Reading side-chain swaps in a minibinder against a lizard interleukin

The target is an interleukin family protein from the lizard subfamily Lacertinae: MQVFFSLFLCLLLPPVLGDRFFQFGPCSISMNIHEIRDGFGTIKKVIQARDPIRTASILHPHSLHNFQILDSCCLARSILRFYLDKVFRHCETGSLYINRKISGIANSFLSIEKKFRVCQDENMCNCGEEAINKYHQIIRNYEQMDVTLAAMKALGELDILLNWLEAY

The starting design is a 74-residue minibinder: GSSSEEEQAERDRQARFILEAFGKIVEDPDLDAEDLRYIIVDLTNGAEDVEDNPELVAMLEDLIAQAQAKLAAL

Predicted complex (target, then binder):
Amino acid sequence: MQVFFSLFLCLLLPPVLGDRFFQFGPCSISMNIHEIRDGFGTIKKVIQARDPIRTASILHPHSLHNFQILDSCCLARSILRFYLDKVFRHCETGSLYINRKISGIANSFLSIEKKFRVCQDENMCNCGEEAINKYHQIIRNYEQMDVTLAAMKALGELDILLNWLEAY
Amino acid sequence: GSSSEEEQAERDRQARFILEAFGKIVEDPDLDAEDLRYIIVDLTNGAEDVEDNPELVAMLEDLIAQAQAKLAAL
Repeated sequence: MQVFFSLFLCLLLPPVLGDRFFQFGPCSISMNIHEIRDGFGTIKKVIQARDPIRTASILHPHSLHNFQILDSCCLARSILRFYLDKVFRHCETGSLYINRKISGIANSFLSIEKKFRVCQDENMCNCGEEAINKYHQIIRNYEQMDVTLAAMKALGELDILLNWLEAY
Repeated sequence: GSSSEEEQAERDRQARFILEAFGKIVEDPDLDAEDLRYIIVDLTNGAEDVEDNPELVAMLEDLIAQAQAKLAAL
């Protein structure tokens, strides 16, 4: 019952209760992307309206979607940690409703990052040069602007991240 | 390795930040029943993420109890 059987099982099973398995190289991750997307959807317009810059991107969706599958585990974990460390904590608003949604999303990210950590601890999460370079590009994009503006922009790009994660 | 201990400490700091944020949210006197039910679900889903740290488990359980008490009072 090797990796081969587990991959076939994930591909043949329908979605169950919103949680789905996603394959990042040898690492199979269970996530409820719909729940996160729904939570973000309730605040998306307000968050994106706070981002005045429409010609720049933290995540660069075009280059993210061209990324090779073998390094995807390392990059995915790195981006989740980026949001936890540098994004959510700089996005507190005057609205307790919006802050609750942000905290819920952060809680989901912490849970998902832990699952990637298990794969890392089992040496299943390869950090090749391409993943390292892409992550450093994201960090440079973040650091080129004011921290509050960069964090709000990155939060507003959550759809880009979710679309990318969902492709695996 | 030594990076494993640093990563656990970082995860605990991230979890504490999230629980402290929920603490501010639970204290809001204007929460309705739907808000409280979502908060309880969010906190319950996070229990596995902190199970290795007794202090964080205690924080999480206290927040759930507070939210449940507020929900029952509505």

The site is a mostly helical face of the target. It holds many positive side chains, including Arg77, Arg81, Arg89, Arg100, Lys114 and Arg117, alongside acidic Asp85 and Glu92 and nonpolar Leu84, Phe88, Leu96 and Leu110. The binder meets it with two helices and the loop between them. All structures and binding effects here are computed, not measured, and may be mistaken.

Each step makes one swap in the reference, meaning the best design so far.

Step 1. The binder's Gln14, in its first helix, rests against the target's Leu84. Is changing glutamine 14 to asparagine expected to increase affinity?

Result: Yes, a large increase is expected, and this variant becomes the reference. Asn14 keeps the Leu84 contact and adds hydrogen bonds to the target's Asp85 and Arg89. Being one carbon shorter probably puts the amide where these partners can reach it.

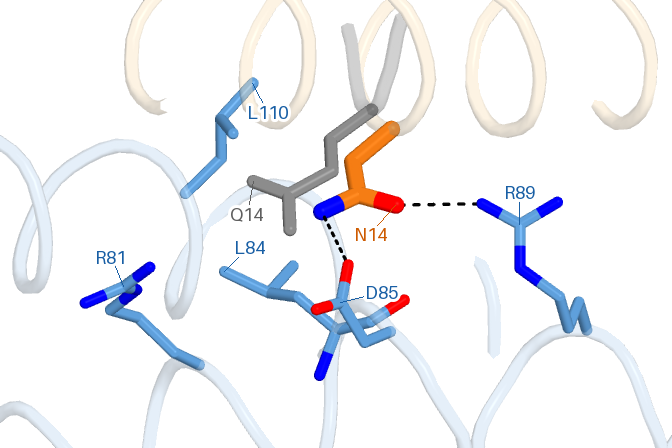
Glutamine 14 to asparagine, with the old side chain in gray, the new one in orange and target residues, including Leu84, Asp85 and Arg89, in blue. These views use one predicted model apiece and draw its polar contacts as dashes; the description keeps to bonds found in a majority of the models.

Step 2. Earlier in that helix, Gln8 hydrogen bonds to the target's Arg117. In the model, does glutamine 8 to phenylalanine compromise recognition?

Result: Yes, predicted recognition suffers, so Gln8 stays. The ring lies against Arg117 but cannot replace the hydrogen bond. The binder's Arg11 also loses its packing on Arg117 and comes near the target's positive Lys114, which may add to the cost.

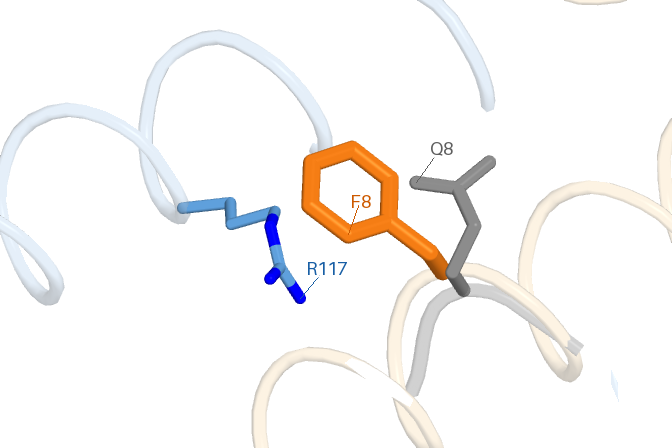
Glutamine 8 to phenylalanine, beside the target's Arg117.

Step 3. The binder's Glu10 forms a salt bridge with the target's Arg81, while pressing against the like-charged Asp85. What is the predicted effect of glutamate 10 to proline on binding?

Result: Negative, and strongly so. Pro10 only grazes Arg81, and the hydrogen bond from Gln8 to the target's Arg117 disappears. Proline lacks a backbone NH and tends to distort helices, so it may disturb this whole stretch as well as removing a charge pair.

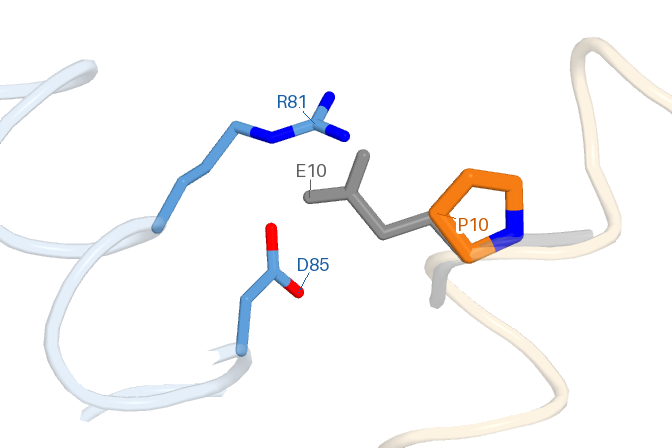
Glutamate 10 to proline, with the target's Arg81 and Asp85.

Step 4. Arg13, in the binder's first helix, sits close to another positive charge, the target's Arg89. Is the arginine 13 to tyrosine variant predicted to retain, exceed or fall short of the reference's binding?

Result: It is predicted to fall far short. Tyr13 removes the like-charge pairing and leans on Arg89, so the contacts alone do not explain the loss. A stiff, bulky ring may simply suit this polar spot poorly.

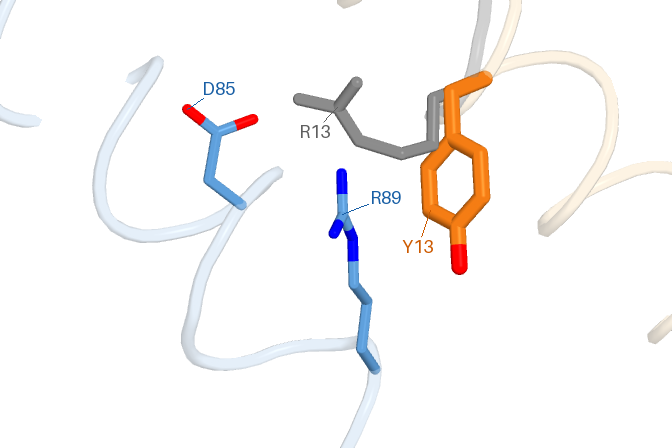
Arginine 13 to tyrosine, with the target's Asp85 and Arg89.

Step 5. Ile18, in the binder's first helix, nestles against the target's Ala106, Asn107 and Leu110. Suppose only variants predicted to bind better are worth making. Does isoleucine 18 to leucine qualify?

Result: It doesn't; predicted binding drops sharply. Leu18 keeps only the Ala106 contact, and the binder's Ile25 loses touch with the target's Asn99. Leucine has the same atoms as isoleucine but branches farther from the backbone, so shape, more than greasiness, seems to matter here.

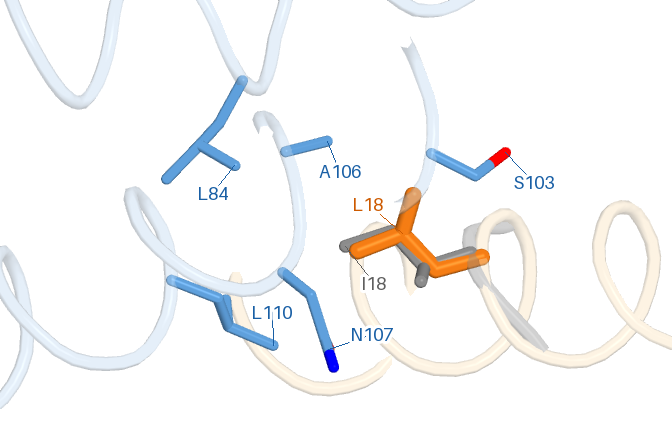
Isoleucine 18 to leucine, among target residues including Ala106, Asn107 and Leu110.

Step 6. Toward the end of the first helix, the binder's Lys24 makes a salt bridge with Glu92 in a target loop. Is lysine 24 to histidine expected to raise affinity?

Result: No; a large decrease is expected. His24 finds no lasting partner, and neighbouring Ile25 comes away from the target's Asn99. Histidine is shorter and mostly uncharged at neutral pH, so it probably lacks both the reach and the charge to hold Glu92.

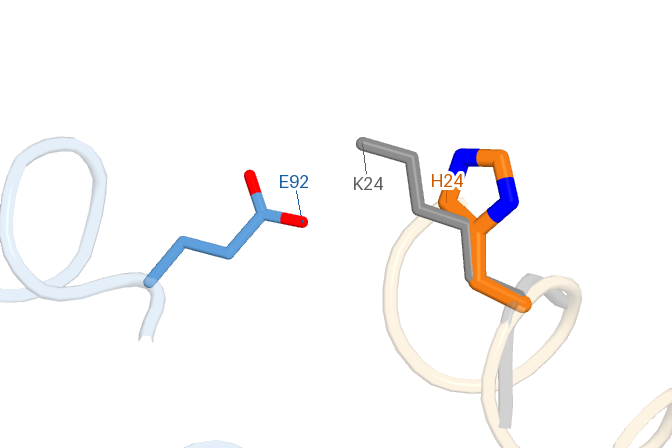
Lysine 24 to histidine, near the target's Glu92.

Step 7. Midway along the first helix, the binder's Phe17 lies against the target's Phe88 and Arg89. Is phenylalanine 17 to arginine predicted to compromise recognition?

Result: Yes, predicted recognition is badly compromised. The binder settles in a different pose, with Arg17 near the target's Arg54, itself a like charge. A plausible reading is that the original pose cannot accommodate a new positive charge beside Arg89.

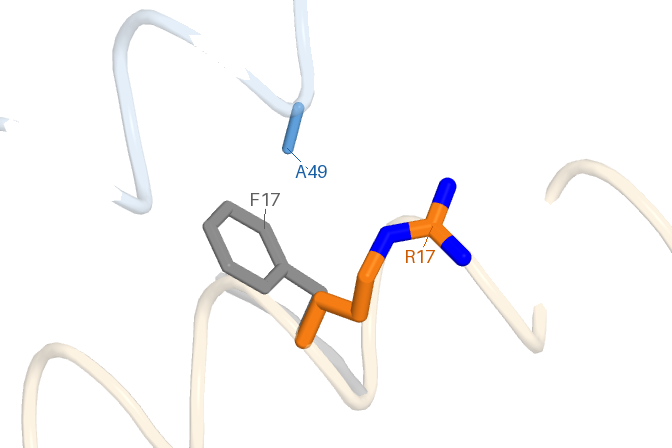
Phenylalanine 17 to arginine, with the two binder models overlaid and the target's Ala49 shown.

Step 8. The reference still has Arg13 next to the target's positive Arg89. What, is the computed effect of arginine 13 to glutamine on binding?

Result: Negative, though less so than with tyrosine. Gln13 makes only glancing contact with Arg89. Relieving the apparent repulsion again fails to help, and the contacts offer no clear reason. The reference is unchanged.

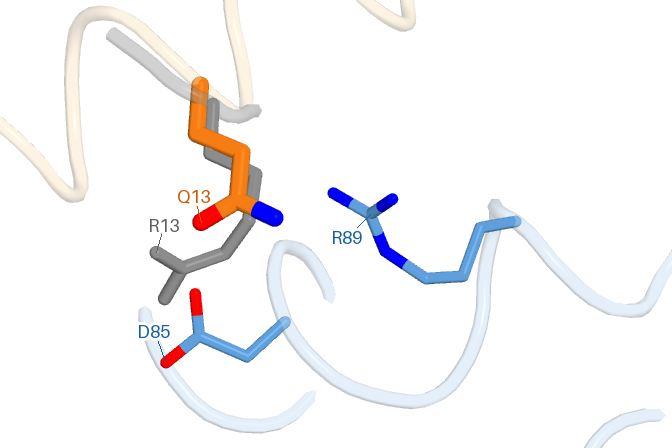
Arginine 13 to glutamine, near the target's Asp85 and Arg89.

Step 9. The binder's Gln8 has its hydrogen bond to the target's Arg117. Should the glutamine 8 to glutamate variant retain, exceed or fall short of the reference's modelled binding?

Result: It is predicted to retain it, and with no gain Gln8 stays. Glu8 turns the hydrogen bond into a salt bridge. Together with the phenylalanine outcome, this suggests that Arg117 favors a polar partner here but gains little from a full charge.

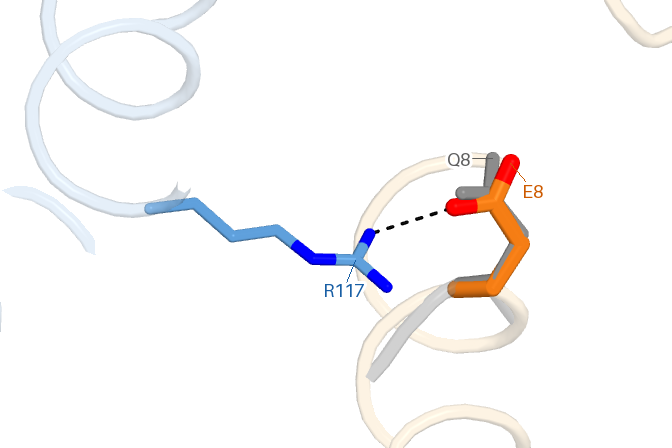
Glutamine 8 to glutamate, beside the target's Arg117.

Step 10. Near the start of the first helix, the binder's Glu7 forms salt bridges with the target's Arg77 and Arg81 and also lies along Arg81. If only a predicted gain earns a place, does glutamate 7 to isoleucine qualify?

Result: It doesn't; predicted binding falls steeply. The model cannot place this variant on the target with confidence, so no new contacts can be trusted. Isoleucine offers the arginines no hydrogen-bonding partner, which is a likely cause.

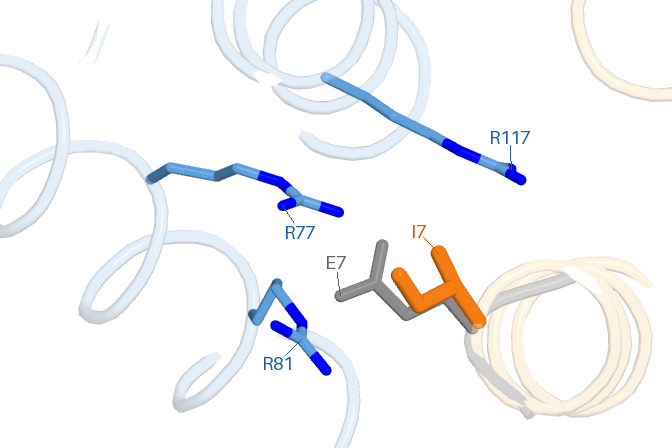
Glutamate 7 to isoleucine, with the two binder models overlaid near the target's Arg77, Arg81 and Arg117.

Step 11. In the loop after the first helix, the binder's Asp28 touches the target's Leu96. Is aspartate 28 to asparagine expected to increase affinity?

Result: Yes, an increase is expected, and Asn28 joins Asn14 in the new reference. It touches Leu96 just as aspartate did, so the contacts do not account for the gain. Perhaps a neutral amide is easier than a charge to hold against a nonpolar side chain.

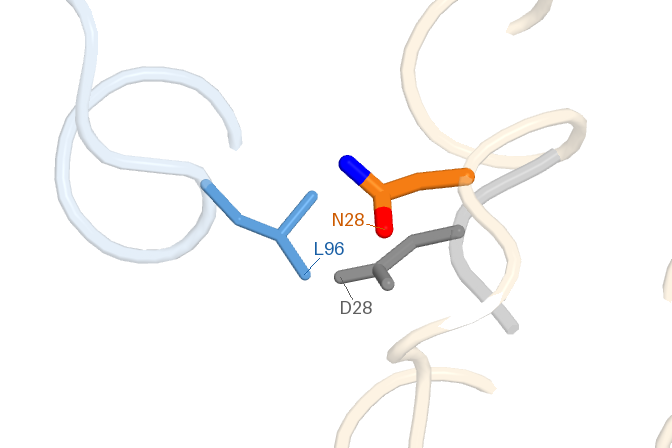
Aspartate 28 to asparagine, beside the target's Leu96.

Step 12. In the binder's second helix, Asp49 sits against the target's Ser111. Does aspartate 49 to glutamate compromise modelled recognition?

Result: Yes, predicted recognition is much poorer, so Asp49 stays. Glu49 reaches Leu110 as well as Ser111. Elsewhere, the binder's Asn14 gains a hydrogen bond to the target's Asp85, while Glu10 crowds that same acidic residue. The longer side chain may nudge the binder out of its preferred seating, despite the added contacts.

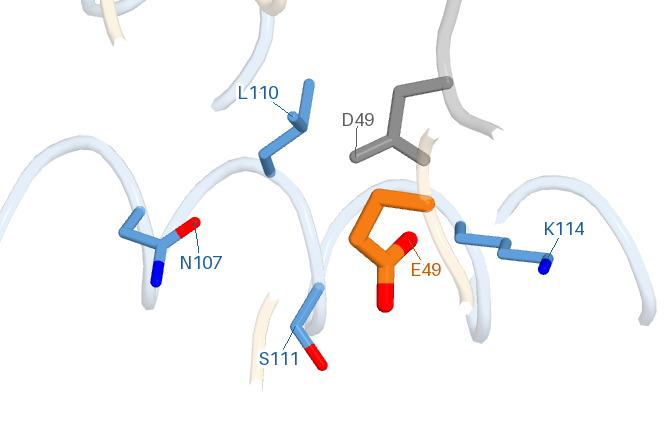
Aspartate 49 to glutamate, with the target's Asn107, Leu110, Ser111 and Lys114.

Step 13. The binder's Arg11, in the first helix, lies across the target's Leu110 and Lys114. It hydrogen bonds to the Leu110 backbone and pairs with Glu113, but is also near positive Arg117. What is the predicted effect of arginine 11 to phenylalanine?

Result: Positive, and Phe11 is carried into the reference. The ring keeps the packing on Leu110 and Lys114, while the polar links and the nearby like charge go. In the second helix, Asp49 gains a hydrogen bond to the target's Ser111 and replaces Glu48 in a backbone hydrogen bond with Lys114, and Asp35 settles against the target's Arg100. Covering leucine and the carbon stem of lysine with an uncharged ring appears to be worth more than the lost salt bridge.

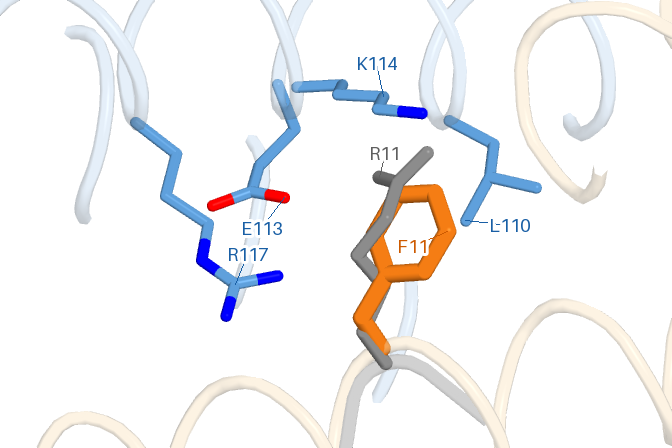
Arginine 11 to phenylalanine, with the target's Leu110, Glu113, Lys114 and Arg117.

Step 14. Ile39, in the binder's second helix, rests on the target's Arg100. Is the isoleucine 39 to tryptophan variant predicted to retain, exceed or fall short of the reference's binding?

Result: It is predicted to fall far short. Trp39 makes no stable contact with the target. The binder's Tyr38 also lets go of Arg100, and Ile25 of Asn99. The large ring probably does not fit, and so disrupts the packing around it.

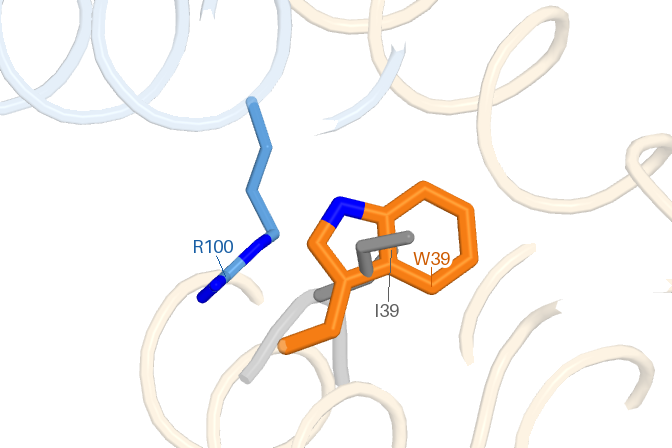
Isoleucine 39 to tryptophan, near the target's Arg100.

Step 15. In the present reference, the binder's Arg13 forms a salt bridge with the target's Asp85 while remaining close to Arg89. With room only for predicted improvements, does arginine 13 to glutamine qualify in this setting?

Result: It doesn't; predicted binding is flat, and Arg13 stays. Gln13 just brushes Arg89, while the binder's Asn14 gains a hydrogen bond to Asp85 and Glu10 presses against that like charge. These changes may cancel. The same swap was unfavorable in step 8, so its effect seems to depend on the rest of the binder.

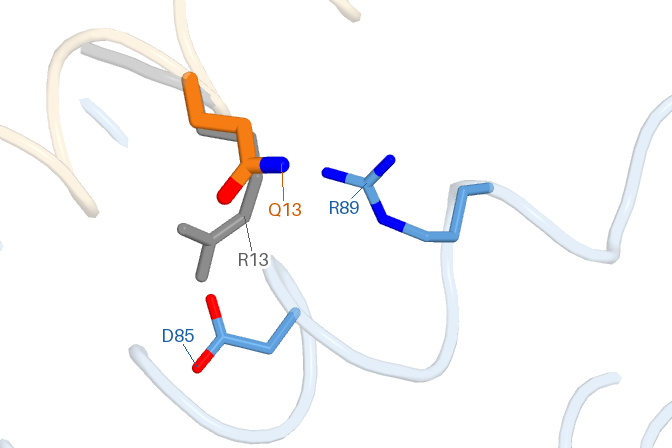
Arginine 13 to glutamine in the binder carrying Phe11, with the target's Asp85 and Arg89.

Step 16. The binder's Phe17 still covers the target's Phe88 and Arg89. Is phenylalanine 17 to glycine expected to increase affinity?

Result: No; little change is expected, and Phe17 is kept. Gly17 has no lasting target contact, though the binder's Ala15 now meets the target's Leu110, which may partly compensate. The ring appears dispensable in this reference, suggesting that the trouble in step 7 came more from adding arginine than from losing phenylalanine.

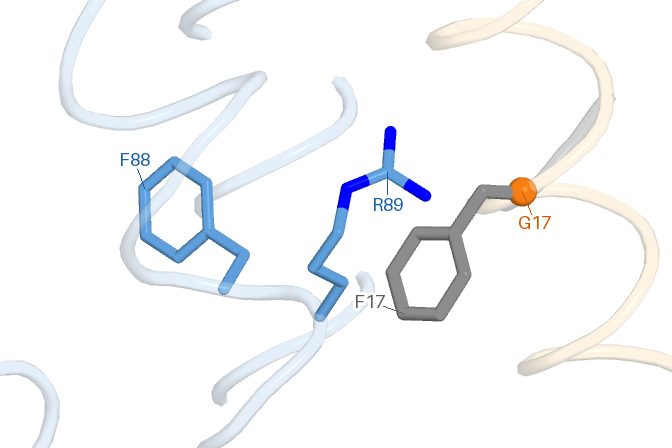
Phenylalanine 17 to glycine, with the target's Phe88 and Arg89.

Step 17. The binder's Glu7 bridges the target's Arg77 and Arg81, and here also lies near the negative Asp121. Is glutamate 7 to glutamine predicted to compromise recognition?

Result: No, predicted recognition is essentially unaffected, and Glu7 remains. Gln7 gives up the salt bridges but hydrogen bonds to Arg77 and avoids the repulsion from Asp121. Set beside the isoleucine result in an earlier reference, this suggests that polarity matters more here than charge.

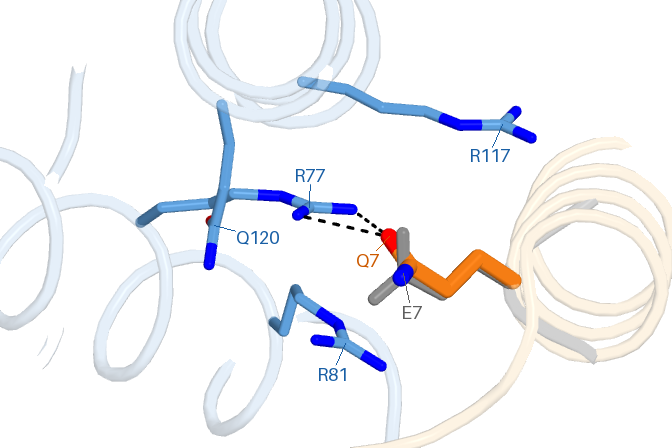
Glutamate 7 to glutamine, near the target's Arg77, Arg81, Arg117 and Gln120.

Step 18. The binder's Phe11 lies over the target's Leu110 and Lys114. What is the computed effect of phenylalanine 11 to tyrosine on binding?

Result: Neutral, so Phe11 stays. Tyr11 covers the same residues, the binder's Ala15 gains contact with Leu110, and the backbone hydrogen bond with Lys114 passes from Asp49 back to Glu48. The ring seems to do the work, with the hydroxyl adding little.

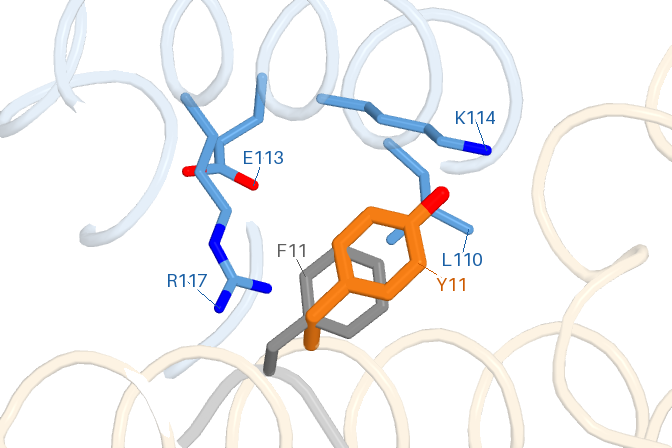
Phenylalanine 11 to tyrosine, with the target's Leu110, Glu113, Lys114 and Arg117.

The best design overall carries glutamine 14 to asparagine, aspartate 28 to asparagine and arginine 11 to phenylalanine. It is predicted to bind far better than the starting design, with a confidently modelled interface.

Its sequence is: GSSSEEEQAEFDRNARFILEAFGKIVENPDLDAEDLRYIIVDLTNGAEDVEDNPELVAMLEDLIAQAQAKLAAL

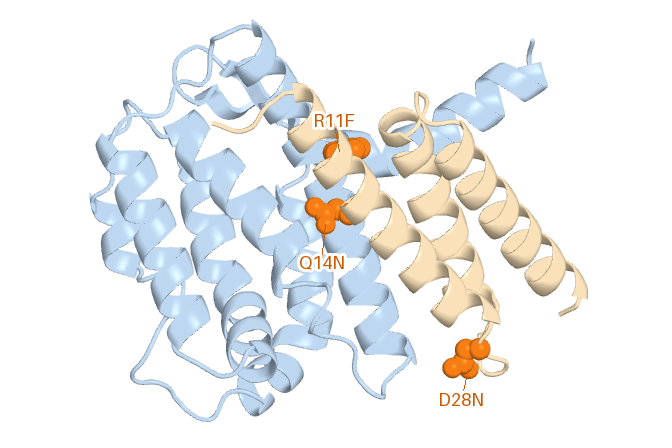
The final complex, with the target in pale blue, the binder in pale orange and the side chains that differ from the start as orange spheres.

What does this target want from a binder? At the heart of the first helix, the predictions favor a short amide at position 14, against the target's Leu84 and Arg89, and an aromatic ring at 11, over Leu110 and Lys114. They favor isoleucine at 18, where even leucine fits Ala106, Asn107 and Leu110 less well.

Facing the target's arginines, the predictions favor polar side chains: glutamate or glutamine at binder positions 7 and 8, and glutamate at 10, although only proline was tried against it. Lysine at 24 suits the target's Glu92, and neutral asparagine at 28 suits Leu96. In the second helix, they favor keeping isoleucine at 39 against Arg100 and the short aspartate at 49 against Ser111. Arginine at 13 is never bettered, while position 17 can do without its ring.

The predictions argue against nonpolar side chains at 7 and 8, proline at 10, tyrosine at 13, arginine at 17, histidine at 24, and extra bulk or length at 39 and 49. Throughout, they tend to favor a side chain that fits its spot over one that merely adds a contact or a charge pair.